# Designing an antibody Fv against a Corallincola DUF2492 family protein

The target, a DUF2492 family protein from Corallincola: MTSIHGHKVLELILSSAPNQSLTELRQLVINNFGADAIYHTCSESDMDLDSLLAFFVARGKVAGDDGALNVDETKICQHH

The starting Fv, with VH and VL each numbered sequentially: VH: QVQLVQSGAEVKKPGSSVKVSCKASGGSFSSSDFSWVRQAPGQGLEWMGGIILDLGTTNYAQKFQGRVTITADESTSTAYMELSSLRSEDTAVYYCARADSRRPTNVMDVWGQGTTVTVSS VL: QSVLTQPPSVSEAPRQRVTISCSGSSSNIGAFAVNWYQQLPGKAPKLLIYYNNKRASGVSDRFSGSKSGTSASLAISGLQSEDEADYYCAAIEFSTRGSVFGGGTQLTVL

A model of the two together, with the target as the first chain:
Amino acid sequence: MTSIHGHKVLELILSSAPNQSLTELRQLVINNFGADAIYHTCSESDMDLDSLLAFFVARGKVAGDDGALNVDETKICQHH
Amino acid sequence: QVQLVQSGAEVKKPGSSVKVSCKASGGSFSSSDFSWVRQAPGQGLEWMGGIILDLGTTNYAQKFQGRVTITADESTSTAYMELSSLRSEDTAVYYCARADSRRPTNVMDVWGQGTTVTVSS
Amino acid sequence: QSVLTQPPSVSEAPRQRVTISCSGSSSNIGAFAVNWYQQLPGKAPKLLIYYNNKRASGVSDRFSGSKSGTSASLAISGLQSEDEADYYCAAIEFSTRGSVFGGGTQLTVL
């Protein structure tokens, strides 16, 4: 099972911003990567989507209101 | 093994302010994010706000917006919470808690011992 | 009023299994991982479970977590008297970008 870098999720959100809800965002990610996908960031591994989204929101990488989500590109980790 | 040691108990009058300190040891201060959580007598846990050190940002629960200020001093490895315009219902135990910055800020894996603040007229 | 709903109390006999439920919404548990905390009488809270089902360091495998939809559950097997504590679920709430706790569940081992 190949782990997906969270940056790819951020790119997906950015390409569909701003007019999406949390529910729509989750479904978009699931449609693109699968319901059972495992994710990593620059510094953390073995994350499911719930954990990845918690990290993004807590650290301001995903911003905006429900229905108008966006990505704060200034807070994206540049390591691969 | 990270430890958080908080300042001692305080008795305050209504309308005054309190500033609680939370000194971290045994780990890197700058790779931690700090939250403040209070617990009124016989009640549950209530998140007040937090600080993300590497971003320099704070986030406050709406209930405390305008009354709470959370700061940190890296040179002393100490986080602070100041609550102003105290009322009797602010009587509680105030906890600091930390999260590893590699994780969501709400994964509070180390907690201070708590600081009892009593507000009485 | 708590955003996350937990039963106020549960009880079960020693060596048995108990579950503690936590109900939220699509803006918290439905979108974000759930953590669980244990608070022994007179003590600070202690992290038990993070990322829905991962045990914190030093936590017995008698503790397990799960999540389905907007609900989460903490299970404790092989109950012991030292498990008597208050248990809190927690998650991020999107509307505030901050943490929210459940109201807490008092566990009694009878």

All structures and binding outcomes here are computed rather than measured, so experiments might show something different.

## 1. VL G30L

In which direction does VL G30L push binding?

Result: Upward, by prediction, and this variant becomes the parent.

In CDR-L1, the glycine only grazes target R26, whereas the leucine variant makes a backbone hydrogen bond to it. Leucine restricts the backbone more than glycine does, so it may steady the loop against this helix.

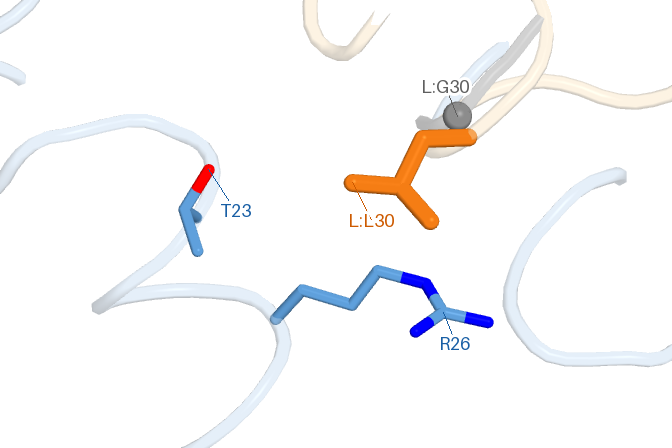
VL G30L beside target T23 and R26, with the old side chain gray, the new one orange and target residues blue. Throughout, dashed lines are the polar contacts of just the one model drawn; only those that persist from model to model count as bonds in the text.

## 2. VH P104I with VL L30D/R97H

How does VH P104I with VL L30D/R97H stack up against the parent?

Result: Far behind it in predicted binding.

In the parent, VH P104 in CDR-H3 rests on target A54 and F55, VL L30 hydrogen-bonds to target R26, and VL R97 in CDR-L3 bonds to the backbone of target V62 and G64. The variant cannot be placed reliably on the target, so no contacts explain the loss.

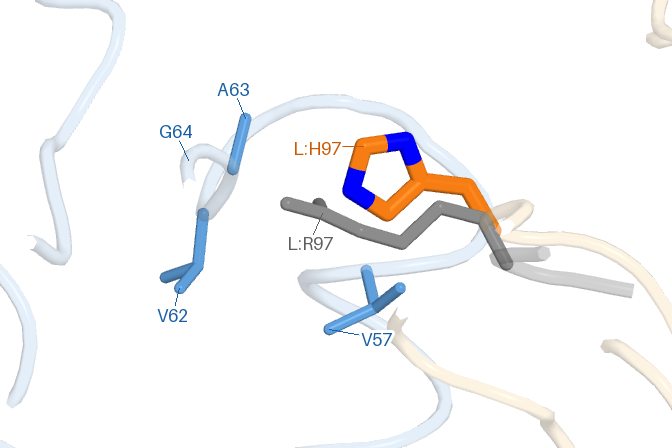
VL R97H with target V57, V62, A63 and G64.

## 3. VH T105S with VL A31V/I92L

If we swap in VH T105S with VL A31V/I92L, does the binder hold on any differently?

Result: Yes, it is predicted to hold on far better, and all three mutations carry forward.

VL V31 in CDR-L1 keeps alanine's contact with target L22 and adds R26. VL L92 in CDR-L3 extends isoleucine's packing from target A54 to V57 and A58, while VH S105 in CDR-H3 nearly gives up threonine's contact with A58. A closer nonpolar fit against the helices plausibly helps, though no mutation can be credited alone.

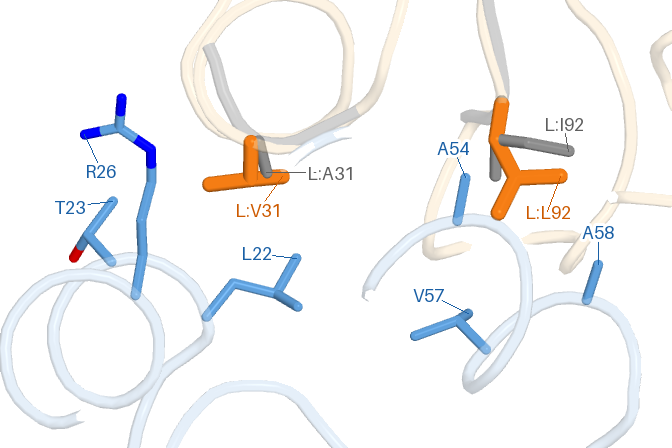
VL A31V/I92L with target L22, T23, R26, A54, V57 and A58.

## 4. VL V31Y

What's the likely effect of VL V31Y?

Result: A predicted loss in binding, so valine stays.

Tyrosine keeps the contacts with target L22 and R26 and adds packing and a hydrogen bond to T23. Elsewhere, VL R97 gains contact with target V57, but VL L30 loses its backbone bond to target R26. The large ring may displace the loop, costing more than it adds.

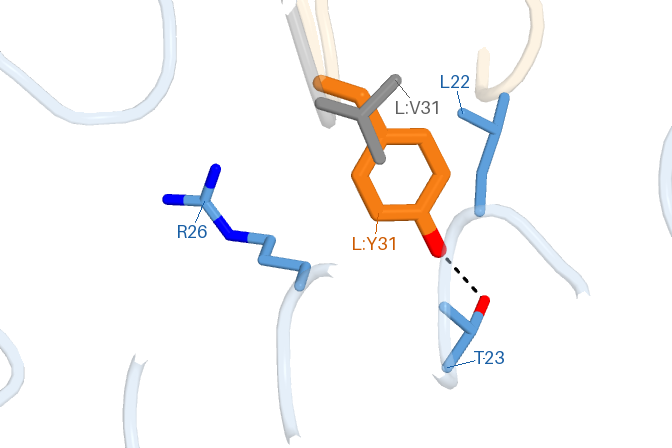
VL V31Y with target L22, T23 and R26.

## 5. VL S95R

Which way does VL S95R push binding?

Result: Nowhere much; predicted binding stays put, and so does the parent.

Neither residue at this CDR-L3 position touches the target consistently. VL L30 gains packing against target R26, and VL F94 against target A63 and G64. Meanwhile VL L92 loses target A58, and VL R97 loses its bond to target G64. These shifts may cancel out.

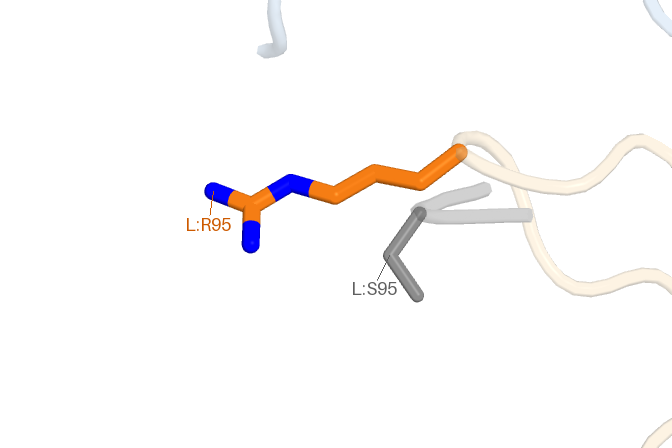
VL S95R, with no target residue near enough to draw.

## 6. VH D54V with VL S27K/Y51N

How does VH D54V with VL S27K/Y51N compare with the parent?

Result: Its computed binding falls far behind.

VH V54 in CDR-H2 forfeits aspartate's salt bridge to target R59. In CDR-L2, VL Y51 spans target E44, M47 and S51 and hydrogen-bonds to E44; asparagine reaches only S51. The salt bridges from VH R103 to target E44 and from VL K54 to target D46 also go, as does VL N52's bond to target D50. New backbone bonds and a bridge from VL K27 in CDR-L1 to target D66 apparently cannot compensate.

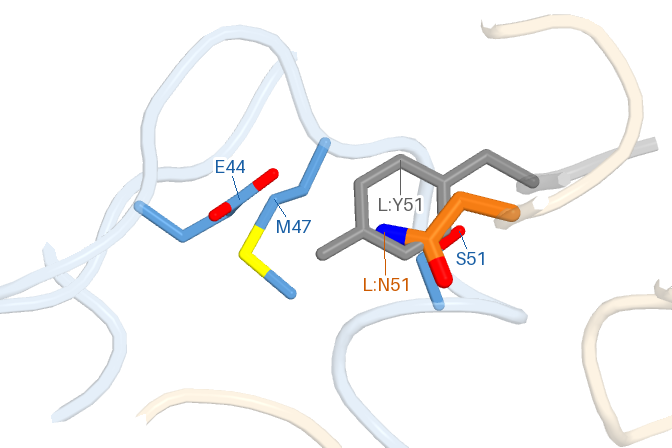
VL Y51N with target E44, M47 and S51.

## 7. VH D54S with VL L92E/F94L

If we bring in VH D54S with VL L92E/F94L, does the binder's hold change?

Result: Yes, its predicted hold is far weaker.

No dependable bound structure emerges, so consider what is replaced. VH D54 pairs with target R59, VL L92 covers target A54, V57 and A58, and VL F94 in CDR-L3 lies against target L22, V57, D65, D66 and L69. Removing a charge pair, putting an acid on a nonpolar patch and losing the ring could each hurt.

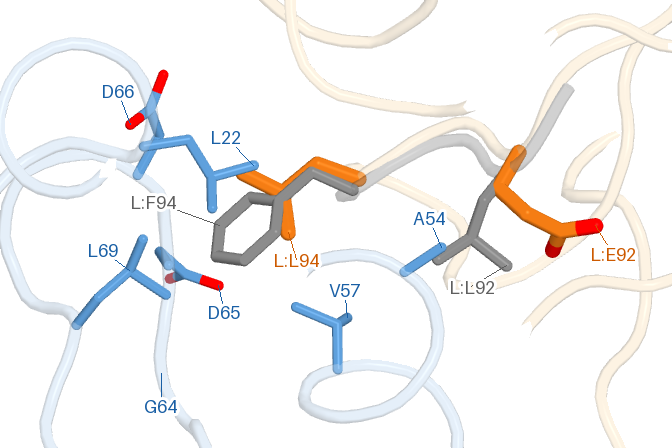
VL L92E/F94L with target L22, A54, V57, G64, D65, D66 and L69.

## 8. VL L92K

What should we expect from VL L92K?

Result: A large predicted loss in binding.

Leucine sits against target A54, V57 and A58, whose side chains offer nothing to a charge. With lysine, the bound arrangement becomes uncertain. The likely reason is the cost of taking a charged group out of water, which would also fit the glutamate in variant 7.

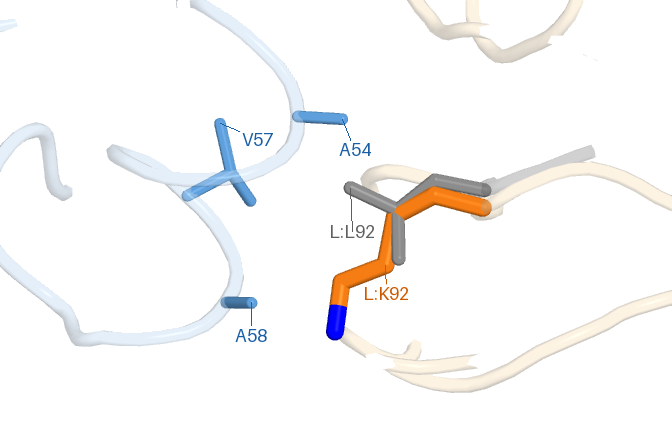
VL L92K with target A54, V57 and A58.

## 9. VH L55K/R102N with VL L92T

In which direction does VH L55K/R102N with VL L92T move binding?

Result: Downward, in the prediction.

VH K55 in CDR-H2 loses leucine's packing against target R59 and K75, and the shorter VL T92 only brushes target A54 and V57. VH N102 in CDR-H3 keeps arginine's contact with target S43 and adds a hydrogen bond. The lost leucine contacts seem to outweigh that bond and some new packing elsewhere.

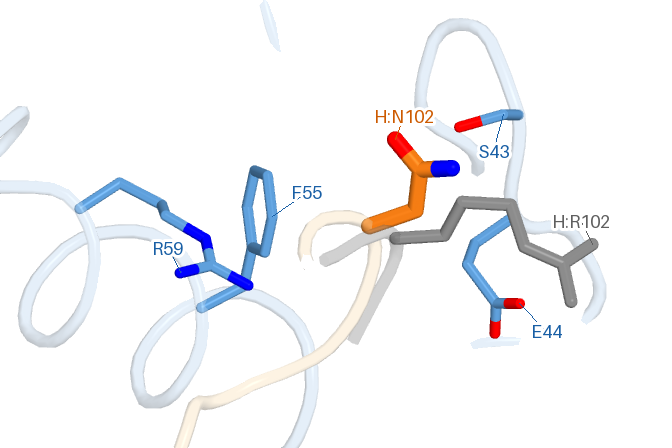
VH R102N with target S43, E44, F55 and R59.

## 10. VH P104D with VL Y51I/R97D

Where does VH P104D with VL Y51I/R97D stand against the parent?

Result: Far behind it in modelled binding.

The mutations replace VH P104 on target A54 and F55, VL Y51 on target E44, M47 and S51, and VL R97 at the target G64 backbone. Aspartate suits neither a nonpolar patch nor a backbone carbonyl, and isoleucine lacks tyrosine's hydroxyl. Without a trustworthy structure, these explanations remain guesses.

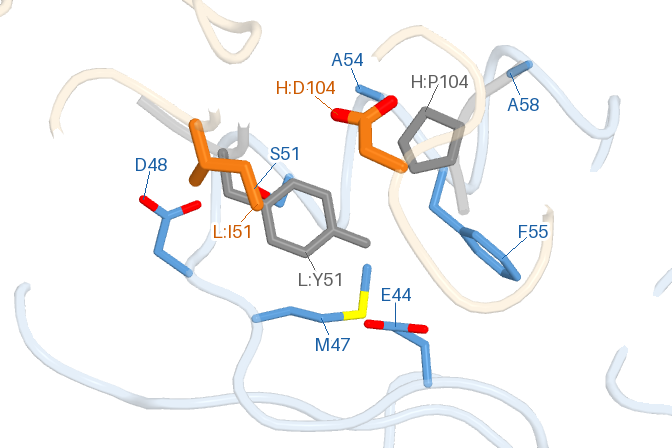
VH P104D and VL Y51I with target E44, M47, D48, S51, A54, F55 and A58.

## 11. VH R103V

If we swap in VH R103V, does the binder hold the target differently?

Result: Yes, it is predicted to hold far less well.

This CDR-H3 arginine forms a salt bridge with E44 in a target loop. Valine, short and uncharged, merely skims target E44, F55 and R59, and VL Y51 loses its hydrogen bond to E44 too. The arginine appears to anchor this part of the interface.

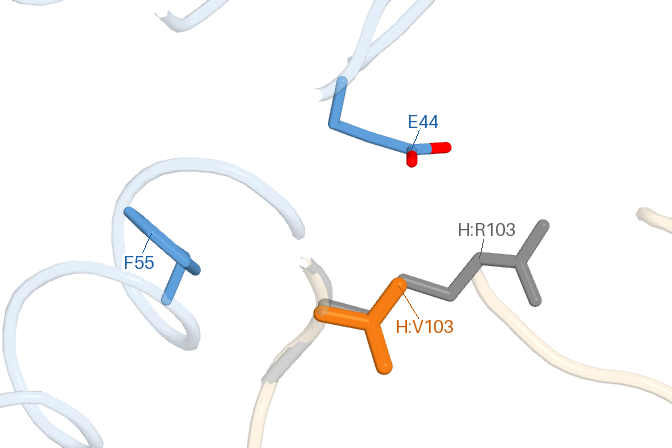
VH R103V with target E44 and F55.

## 12. VH P104S/S105T with VL L92I

What's the likely effect of VH P104S/S105T with VL L92I?

Result: A large loss in computed binding.

VH S104 keeps target A54 but loses F55. The other mutations restore starting residues: VH T105 presses on target A58 and R59, while VL I92 reaches only target A54. VL Y51's bond to target E44 and VL K54's packing against target D46 also disappear. Thinner coverage of the helix may contribute, but the causes are entangled.

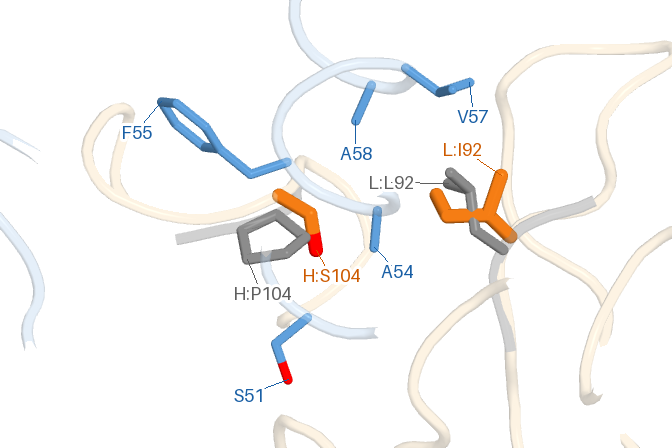
VH P104S and VL L92I with target S51, A54, F55, V57 and A58.

## 13. VH R103Y with VL L30F/F32I

Which way does VH R103Y with VL L30F/F32I push binding?

Result: Steeply downward, as modelled.

VH Y103 loses the bridge to target E44, and VL F30 trades the bond to target R26 for packing against L22. In CDR-L1, VL F32 nestles among target L22, L53, A54 and V57, whereas isoleucine scarcely reaches L22 and D50. Neighbouring VL A33 loses its backbone bond to target D50. Both chains seem to lose footing, despite new bonds to the target's S43–S45 stretch.

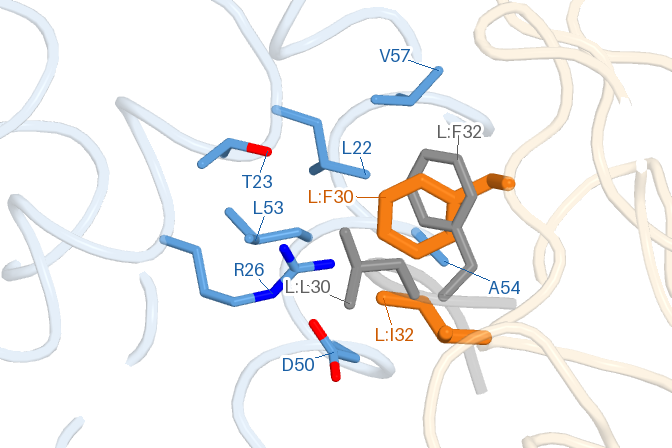
VL L30F/F32I with target L22, T23, R26, D50, L53, A54 and V57.

## 14. VH R103H

How does VH R103H stack up against the parent?

Result: Far behind it in predicted binding.

Histidine hydrogen-bonds to target E44 in place of the salt bridge, and VL Y51 loses contact with target M47. Histidine is shorter than arginine and mostly neutral. Together with valine and tyrosine, it suggests that this position needs positive charge and reach.

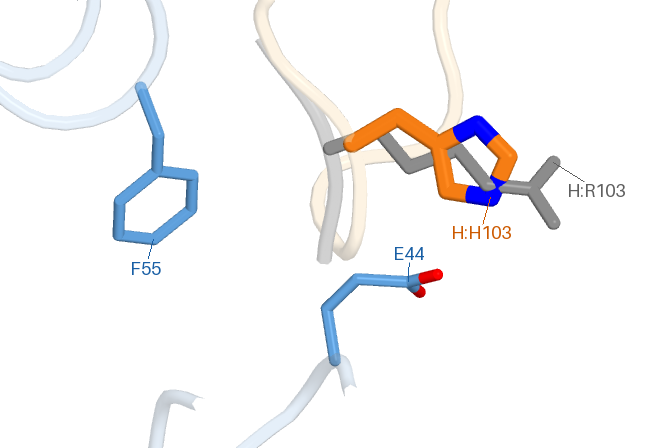
VH R103H with target E44 and F55.

## 15. VH P104S/M108L with VL S95R

If we swap in VH P104S/M108L with VL S95R, does the hold change?

Result: Yes, the binder is predicted to hold on better, and this variant becomes the parent.

VH S104 again keeps only target A54. Neither VH 108 in CDR-H3 nor VL 95 has lasting target contact, before or after. Yet backbone hydrogen bonds appear from VH D100 and R103 to target R59, and from VH R102 to target S43. In exchange, VL Y51 loses its bond to target E44, VL K54 its bridge to target D46, and VL L92 its contact with target A58.

CDR-H3 may settle more favorably, though no single mutation earns the credit. Since VH P104S is tolerated here, the reversions in variant 12 look more suspect.

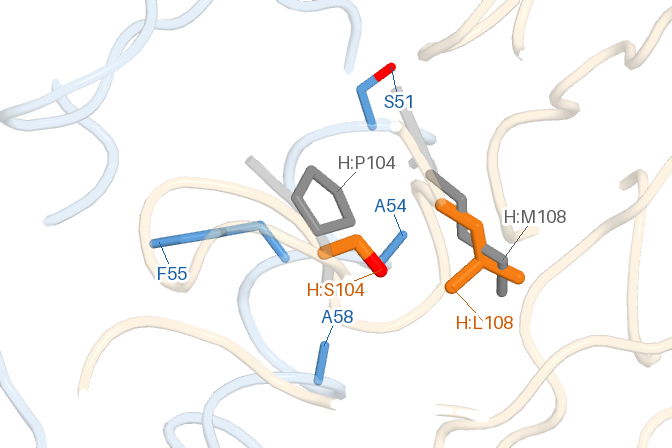
VH P104S/M108L with target S51, A54, F55 and A58.

## 16. VH L53P/S101A with VL V34A

What should we expect from VH L53P/S101A with VL V34A?

Result: A predicted loss in binding.

VH A101 in CDR-H3 retains serine's backbone bond to target R59. VH 53 in CDR-H2 and VL 34 in CDR-L1 make no persistent target contact in either form, and VL Y51 and K54 even gain contacts. The interface does not explain the loss; proline or the smaller alanine may disturb the loops' support.

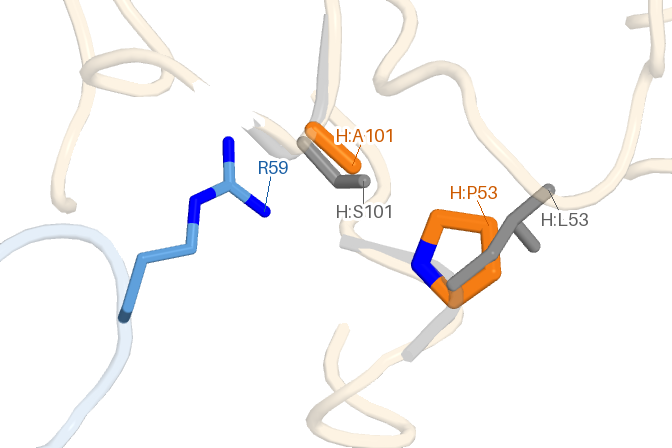
VH L53P/S101A with target R59.

## 17. VH S101A

In which direction does VH S101A alone push binding?

Result: Neither way appreciably, by prediction, so the parent stays.

The backbone bond to target R59 survives, as it needs no serine hydroxyl. VH D54 loses its bridge to R59 at little apparent cost. This points to VH L53P, VL V34A or their combination as the trouble in variant 16.

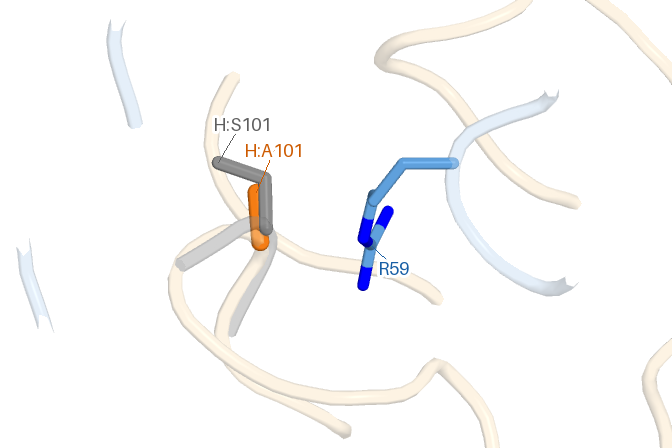
VH S101A with target R59.

## 18. VH S28T/S101A with VL S99A

How does VH S28T/S101A with VL S99A compare with the parent?

Result: Roughly level in predicted binding, and the parent is kept.

VH A101 again preserves the backbone bond to target R59. VH 28 in CDR-H1 and VL 99 in CDR-L3 never steadily engage the target, which probably explains why modest changes there matter little.

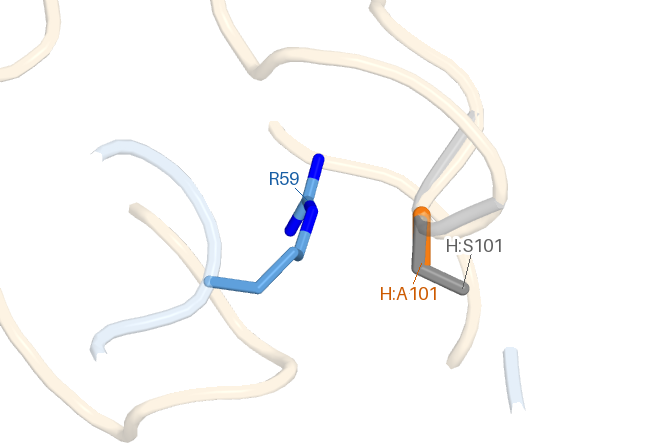
VH S101A with target R59.

## What this target wants from a binder

The best design is variant 15, predicted to bind far better than the start. It carries VH P104S/T105S/M108L and VL G30L/A31V/I92L/S95R, and its interface is modelled with confidence.

Its sequence: VH: QVQLVQSGAEVKKPGSSVKVSCKASGGSFSSSDFSWVRQAPGQGLEWMGGIILDLGTTNYAQKFQGRVTITADESTSTAYMELSSLRSEDTAVYYCARADSRRSSNVLDVWGQGTTVTVSS VL: QSVLTQPPSVSEAPRQRVTISCSGSSSNILVFAVNWYQQLPGKAPKLLIYYNNKRASGVSDRFSGSKSGTSASLAISGLQSEDEADYYCAALEFRTRGSVFGGGTQLTVL

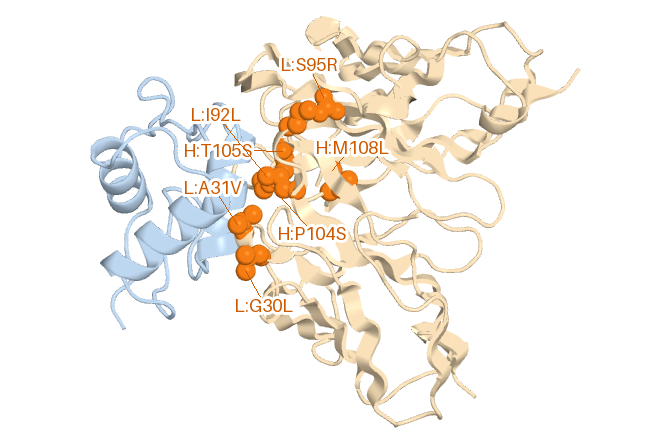
The final complex, with the target pale blue, the binder pale orange and side chains that differ from the start as orange spheres.

The predictions favor a well-fitted nonpolar surface against the target's helices: leucine at VL 92 on target A54 and V57, and leucine at VL 30 and valine at VL 31 around target L22 and R26. They also favor keeping aromatic VL F32 and F94 near target L22 and V57, and VL Y51 on target M47, although these are only changed alongside other residues.

Among polar contacts, the clearest preference is for arginine at VH 103, paired with target E44. The best design also meets target R59 with acidic VH D33 and D54 and backbone bonds involving CDR-H3, and target D50 with VL N52, VL K67 and the VL A33 backbone. Small serines fit at VH 104 and 105, at least in this combination.

The predictions argue against a charge at VL 92, a bulky ring at VL 31 and a neutral residue at VH 103, even when the replacement offers a hydrogen bond of its own.